# Stepwise substitutions in a minibinder against a DUF1840 protein

The target is a DUF1840 domain-containing protein from Pseudomonadota.

Target sequence: MLVTFKCKACGNVLMFGDVARQMLSMMGHCENIPGALEAEEVPDALANLKAAAQKIHQDEQAMKNQGDNQQPETEVDDVGSLDYEPVVSLHTRATPLIEMLEIAARENCYVMWQEG

Starting binder sequence: SSPEEVDREIIRIGERIAEAAKRGDIRRIREIVREANRKFIVTAPIYREKNGELDVDIVIAPK

The two are predicted to dock like this:
């Protein structure tokens, strides 16, 4: 599924798959597509998204520190080595949308999203 | 490029990926992503099988 997030103050952010619904959930929003955040709703959604992304990042760091296994299950048999690259965390995938919401909050603009 | 051209190009790239994903053509998806990364932020694709079909997660954004 292809979802585009739009704000007049910046370029579109396009997401494939379930990642858009995950972002909506992390924003504290229902997962309906299409949808919108009124300008007044943007600051709370931004705060929610940042907090959720930070928590995921911290949890990932804690697992690495706790494990103390320089080569955990990262050989060839885990999903993280799907095609031999590090798994891109949900935190990293949230960054373009976080930037969009930061701009929208600053410019007092609404944000919308739609399929396609 | 103008903002409108950038938005249009991102959507076009997304359509090409969607078409390739319908065919299960991971090699083609990787080619499209590599080309797009020259101009855009593109997250590494995450591939899953869902109901016997290819499902892929990608985020595309302007730099």
């Amino acid at each position: 599924m292809l979802v585009t997030f739009k704000c007049k103050a910046c370029g579109n952010v396009l997401m494939f798959g379930d990642v858009a619904r995950q972002m909506l959930s992390m924003m504290g929003h229902c997962e309906n597509i299409p949808g919108a955040l009124e300008a007044e709703e943007v600051p709370d959604a931004l705060a929610n998204l940042k907090a959720a992304a930070q928590k995921i990042h911290q949890d990932e760091q804690a697992m690495k520190n706790q494990g103390d296994n320089q080569q955990p299950e990262t050989e060839v048999d885990d999903v993280g080595s799907l095609d031999y690259e590090p798994v891109v965390s949900l935190h990293t995938r949230a960054t373009p949308l976080i930037e969009m919401l930061e701009i929208a909050a600053r410019e007092n603009c609404y944000v919308m999203w739609q399929e396609g | 490029s103008s903002p409108e051209e950038v938005d249009r190009e991102i959507i076009r790239i997304g359509e090409r990926i969607a078409e390739a994903a319908k065919r299960g053509d991971i090699r083609r998806i990787r080619e499209i992503v590599r080309e797009a990364n020259r101009k855009f932020i593109v997250t590494a694709p995450i591939y899953r099988e869902k109901n016997g079909e290819l499902d892929v997660d990608i985020v595309i954004a302007p730099k």

Every structure and every effect on binding described here is a computational prediction, and none has been measured.

1. Y47I, in the binder's first strand, is expected to reduce affinity relative to the starting design, which remains the incumbent. Binder Y47 only grazes target L82, yet with isoleucine in its place the binder can no longer be placed reliably on the target. So faint a contact hardly explains the result. One possibility is that the site needs the reach and flat face of an aromatic ring, which a short, branched side chain lacks.

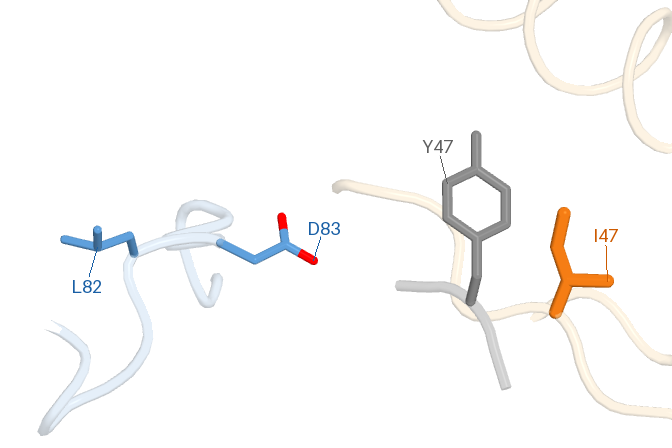
Y47I beside target L82 and D83, with the old side chain in gray, the new one in orange and the target's residues in blue. Throughout, dashed lines are the polar contacts of just the one model drawn; some don't hold up in repeat predictions, and the text doesn't count them.

2. Y47F, at the same position, is expected to enhance affinity, and this variant becomes the incumbent. Where the tyrosine brushed target L82, the phenylalanine rests against target E85. The substitution removes only a hydroxyl group. Taken with step 1, this suggests that the ring is the useful part and settles better against this target loop without a polar tip.

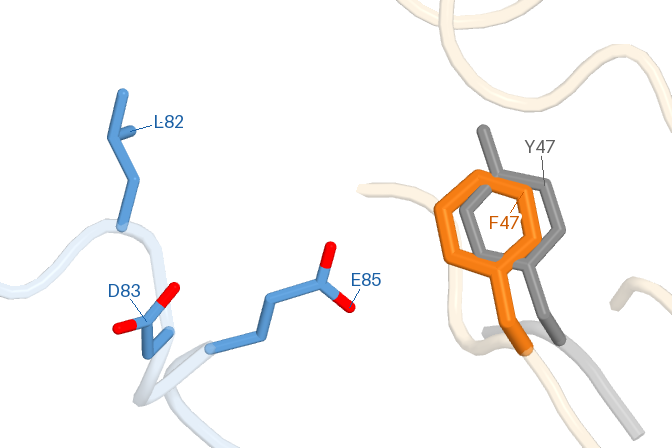
Y47F with target L82, D83 and E85.

3. D7N+N37R alters both binder helices and brings a predicted gain in affinity, so both substitutions are carried forward. In the first helix, N7 does what D7 did, lying against target N12 and hydrogen bonding to its backbone. In the second, N37 had no lasting contact with the target, whereas R37 forms a salt bridge with target E85. Binder A44 also comes to touch that glutamate, and binder D57 meets target V19. The new charge pair is a plausible source of the gain, but this step cannot divide the credit between the substitutions.

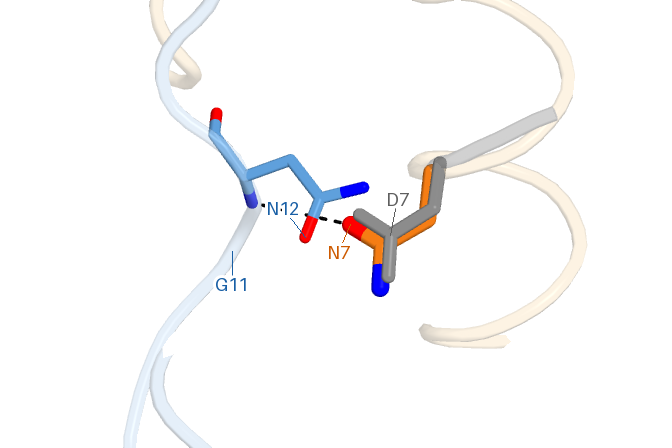
D7N, one of the paired substitutions, with target G11 and N12.

4. D57M, in the second strand, is expected to reduce affinity sharply, and the incumbent stands. Binder D57 forms a salt bridge with target R93 and leans on target V19. Methionine could offer hydrophobic contact, but it has no charge to pair with an arginine. The variant yields no dependable bound arrangement, so the importance of the salt bridge can only be inferred from what was removed.

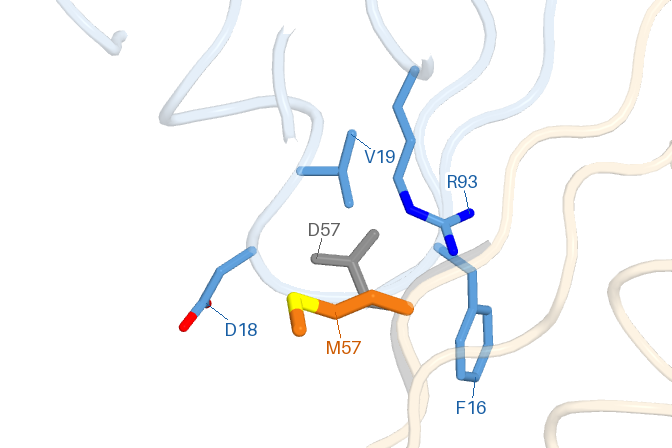
D57M among target F16, D18, V19 and R93.

5. With I10Y, in the first helix, predicted affinity falls, and the substitution is dropped. Binder I10 sits against target N12 and L14. Tyrosine keeps both contacts and adds a hydrogen bond to the backbone of target N12, but binder N7 loses its own hydrogen bond and packing there. New contacts from binder I11 to target G116 and from binder D57 to the backbone of target D18 evidently do not compensate. The larger side chain seems to gain its place at its neighbour's expense.

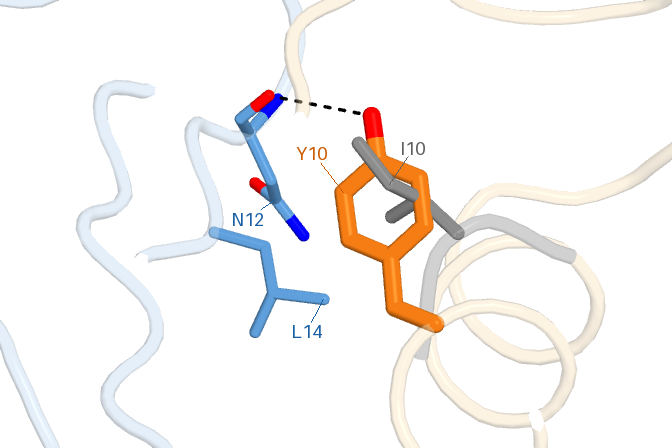
I10Y with target N12 and L14.

6. I10F is expected to reduce affinity by a wide margin, so the incumbent keeps its isoleucine. Phenylalanine also touches target N12 and L14, and binder N7 again loses its hold on target N12. The additional contacts of binder I11 and D57 reappear, along with a salt bridge from binder R34 to target D83. Both rings thus appear to crowd out N7. Phenylalanine may suffer more because it has no hydroxyl to supply a replacement hydrogen bond.

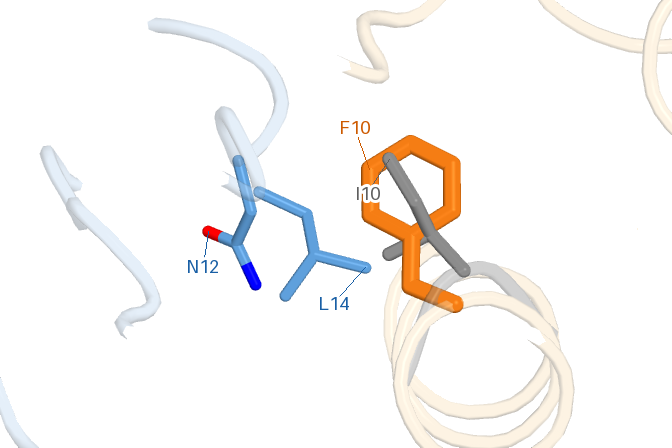
I10F with target N12 and L14.

7. R37F, in the second helix, lowers the expected affinity and is not retained. The salt bridge to target E85 disappears, and the phenylalanine finds no stable partner on the target. Binder R30 also lets go of target D83, and binder A44 of target E85, while binder D57 trades its contact with target V19 for a hydrogen bond to the backbone of target D18. A long, positive side chain appears to suit this acidic loop better than a nonpolar ring, which supports a role for R37 in step 3.

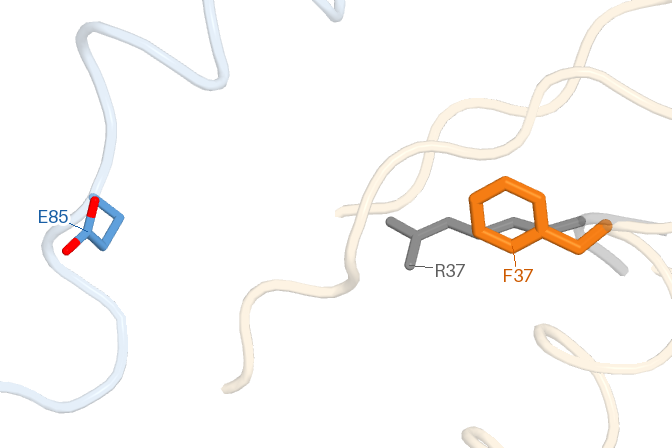
R37F with target E85.

8. For N7Y, in the first helix, the prediction is a large loss of affinity, leaving the incumbent unchanged. Binder N7 fits against target N12 and hydrogen bonds to its backbone. With tyrosine, the modelled complex is too uncertain for new contacts to be read. Aspartate and asparagine, which are similar in size, both make this contact, so the ring is probably too bulky for the site.

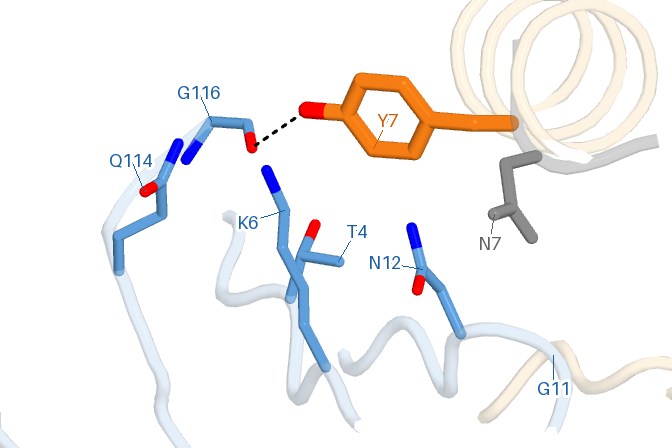
N7Y with target T4, K6, G11, N12, Q114 and G116.

9. A44P, in the loop leading into the first strand, is expected to enhance affinity and joins the incumbent. Binder A44 touches target E85, and proline keeps that contact while also reaching target V88. Elsewhere, binder D57 leaves target V19 and hydrogen bonds to the backbone of target D18. Proline's ring offers more nonpolar surface to the valine. It also restricts the backbone, which may hold the loop in a shape suited to binding.

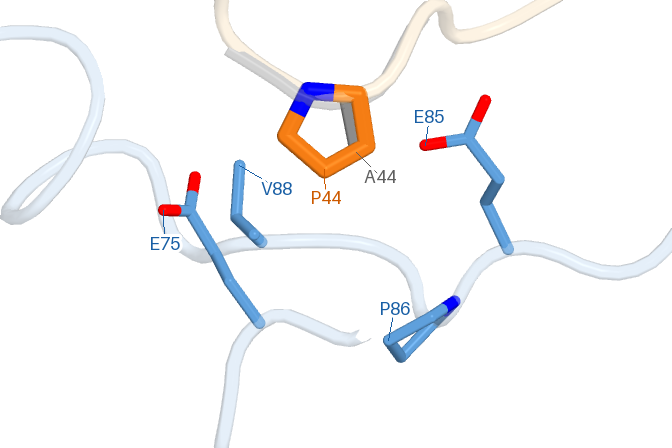
A44P with target E75, E85, P86 and V88.

10. K63Q, at the binder's C-terminus, leaves predicted affinity essentially unchanged, and the incumbent keeps K63. Neither lysine nor glutamine makes a persistent contact with the target. Binder I46 picks up a contact with target R93 while binder A61 loses one with target V13, to no evident net effect. This is consistent with a terminal side chain that lies outside the interface.

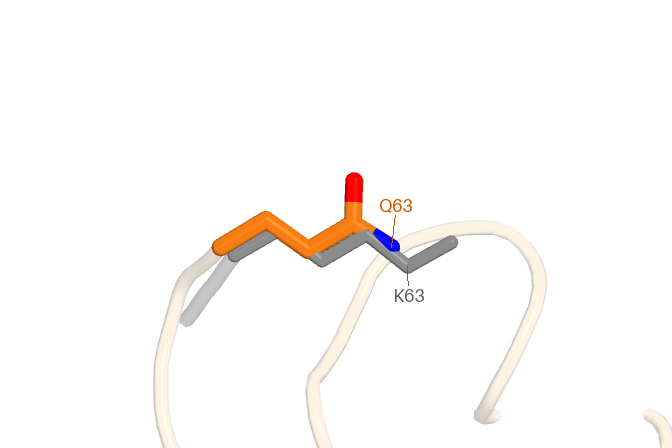
K63Q, with no target residue near enough to be drawn.

11. D55N, in the second strand, is expected to reduce affinity greatly and is set aside. Binder D55 lies close to target D18, so removing its negative charge might seem a way to relieve repulsion. The asparagine, however, holds no consistent contact with the target. The other changes are gains: binder N7 adds a hydrogen bond to target N12, and binder I46 touches target R93. The contacts do not explain this loss, which shows that neutralizing a pair of like charges need not help.

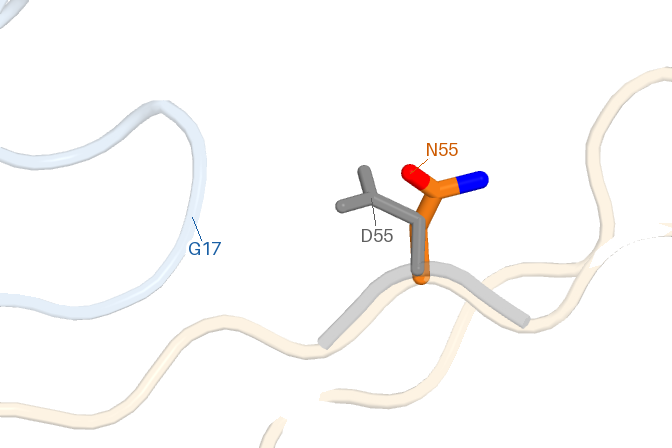
D55N with target G17.

12. With N7E, expected affinity drops steeply, so asparagine stays. The glutamate still lies against target N12 and gains a salt bridge with target K6, but the hydrogen bond to the backbone of target N12 is gone. Binder A61 also parts from target V13. Together with N7Y, this suggests that position 7 needs a short polar side chain that meets the target's backbone at the right distance. A new salt bridge appears to be a poor exchange for that fit.

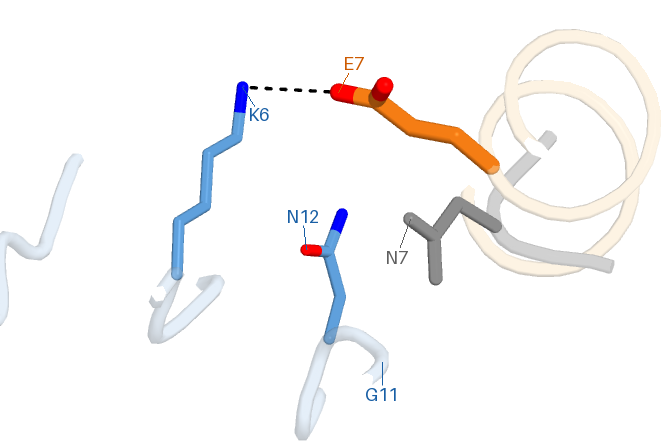
N7E with target K6, G11 and N12.

13. A61H, just beyond the second strand, is expected to reduce affinity severely, and the incumbent holds. Histidine touches target V13 and P96 just as alanine does, and binder I11 gains a contact with target G116. Nothing in these contacts accounts for the loss. A reasonable guess is that a methyl group fits this nonpolar spot, while a larger, polar ring is costly to accommodate.

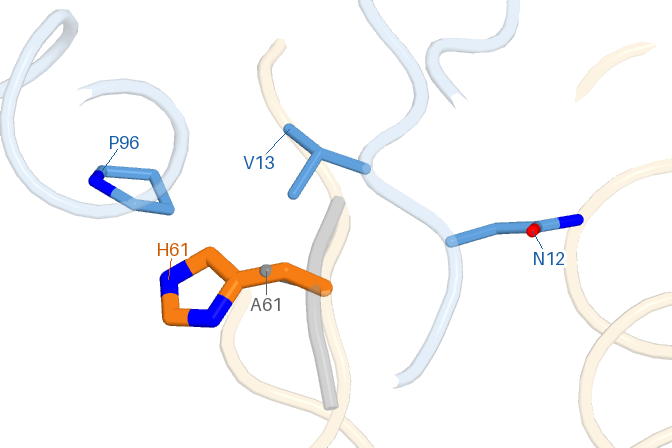
A61H with target N12, V13 and P96.

14. I46S+K50E, both in the first strand, brings a large predicted loss of affinity, and neither substitution is kept. Binder I46 rests on target V87, whereas serine hydrogen bonds to target R93 instead. Binder K50 forms a salt bridge with target D18, and glutamate replaces that attraction with neighbouring negative charges. Target V19 also exchanges binder V59 for binder D57, and binder A61 loses target V13. Either the charge reversal or the lost hydrophobic contact could be responsible, and the step does not separate them.

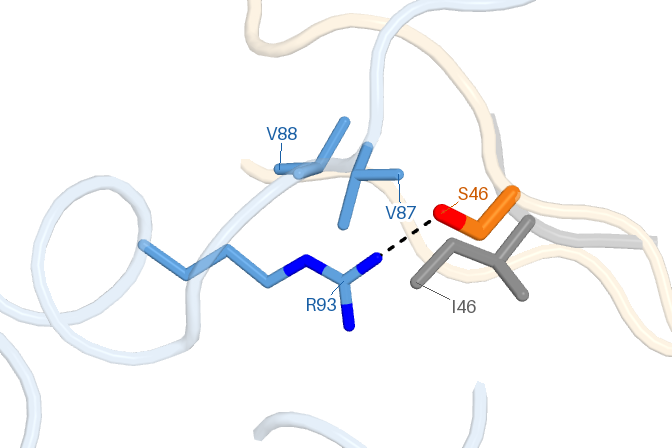
I46S, one of the paired substitutions, with target V87, V88 and R93.

15. G14L, in the first helix, is expected to leave affinity about where it is, so glycine is retained. Binder G14 only skims target L2, L14 and F16, while leucine makes full contact with each. The binder shifts on the target, however. Binder N7 gives up its packing and backbone hydrogen bond at target N12 for a different hydrogen bond to that residue and a contact with target L14. Binder I11 reaches target L2, and binder I46 loses target V87. The added hydrophobic contact may be offset by this rearrangement.

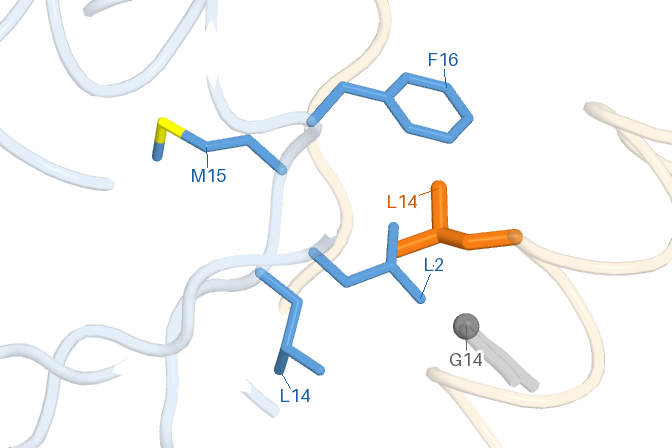
G14L with target L2, L14, M15 and F16.

16. I11E, also in the first helix, is expected to enhance affinity greatly, and the variant becomes the incumbent. Binder I11 makes only glancing contact with target T4, N12 and L14, and E11 is similarly peripheral to target K6, N12 and L14. Elsewhere, binder T43 gains target V88, and binder D57 returns to target V19 while releasing the backbone of target D18. These modest changes do not explain so large a gain. Glutamate may suit a partly exposed position near a lysine better than isoleucine does, although no salt bridge is seen.

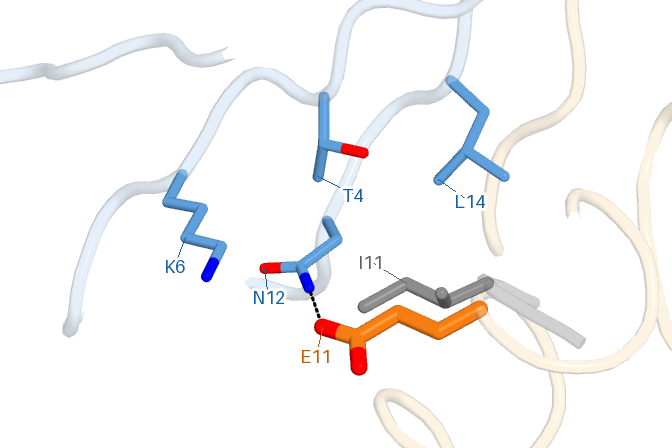
I11E with target T4, K6, N12 and L14.

The best design overall carries D7N+I11E+N37R+A44P+Y47F. Its predicted affinity is far higher than that of the starting design, and its interface is modelled with confidence.

Final binder sequence: SSPEEVNREIERIGERIAEAAKRGDIRRIREIVREARRKFIVTPPIFREKNGELDVDIVIAPK

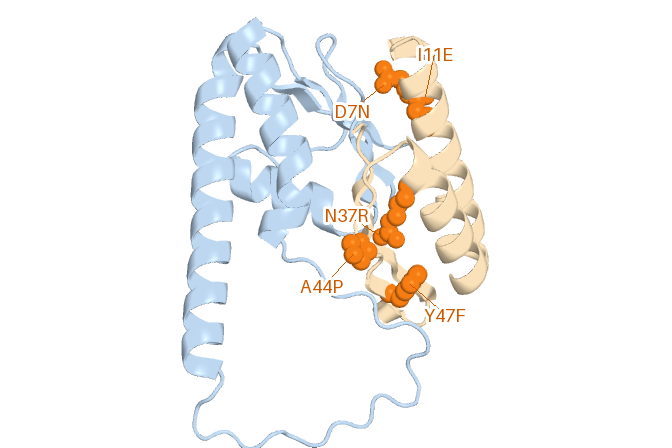
The whole final complex, with the target in pale blue, the binder in pale orange and the side chains that differ from the start as orange spheres.

Against this target, the predictions favor a binder built around strand pairing, with the backbones of binder V56, I58 and I60 hydrogen bonded to target G17, F16 and L14. Nonpolar side chains surround this pairing. Binder I17 and A18 cover target F16, and binder V59 lies against target M15, V19, R93 and P96. Nearby, compact residues are preferred: asparagine at binder position 7 for the backbone of target N12, isoleucine at 10 for target N12 and L14, and alanine at 61 for target V13 and P96.

The predictions also favor matched charges, with binder R37 facing target E85 and binder D57 facing target R93. Binder K50 opposite target D18 and binder I46 on target V87 are best kept too, though they were only changed together. Along the target loop bearing E85 and V88, phenylalanine is preferred at binder position 47 and proline at 44. Glutamate at binder position 11 and aspartate at 55 are strongly favored over the alternatives tried, for reasons the contacts leave open.

The changes to avoid, on these predictions, are larger side chains at binder positions 7, 10 and 61, loss of the ring at 47, and loss of charge at 37, 55 or 57. Leucine at 14 and glutamine at 63 make little difference. Any added contact should be weighed against those it displaces, since several variants gain a hydrogen bond or salt bridge and still lose predicted affinity.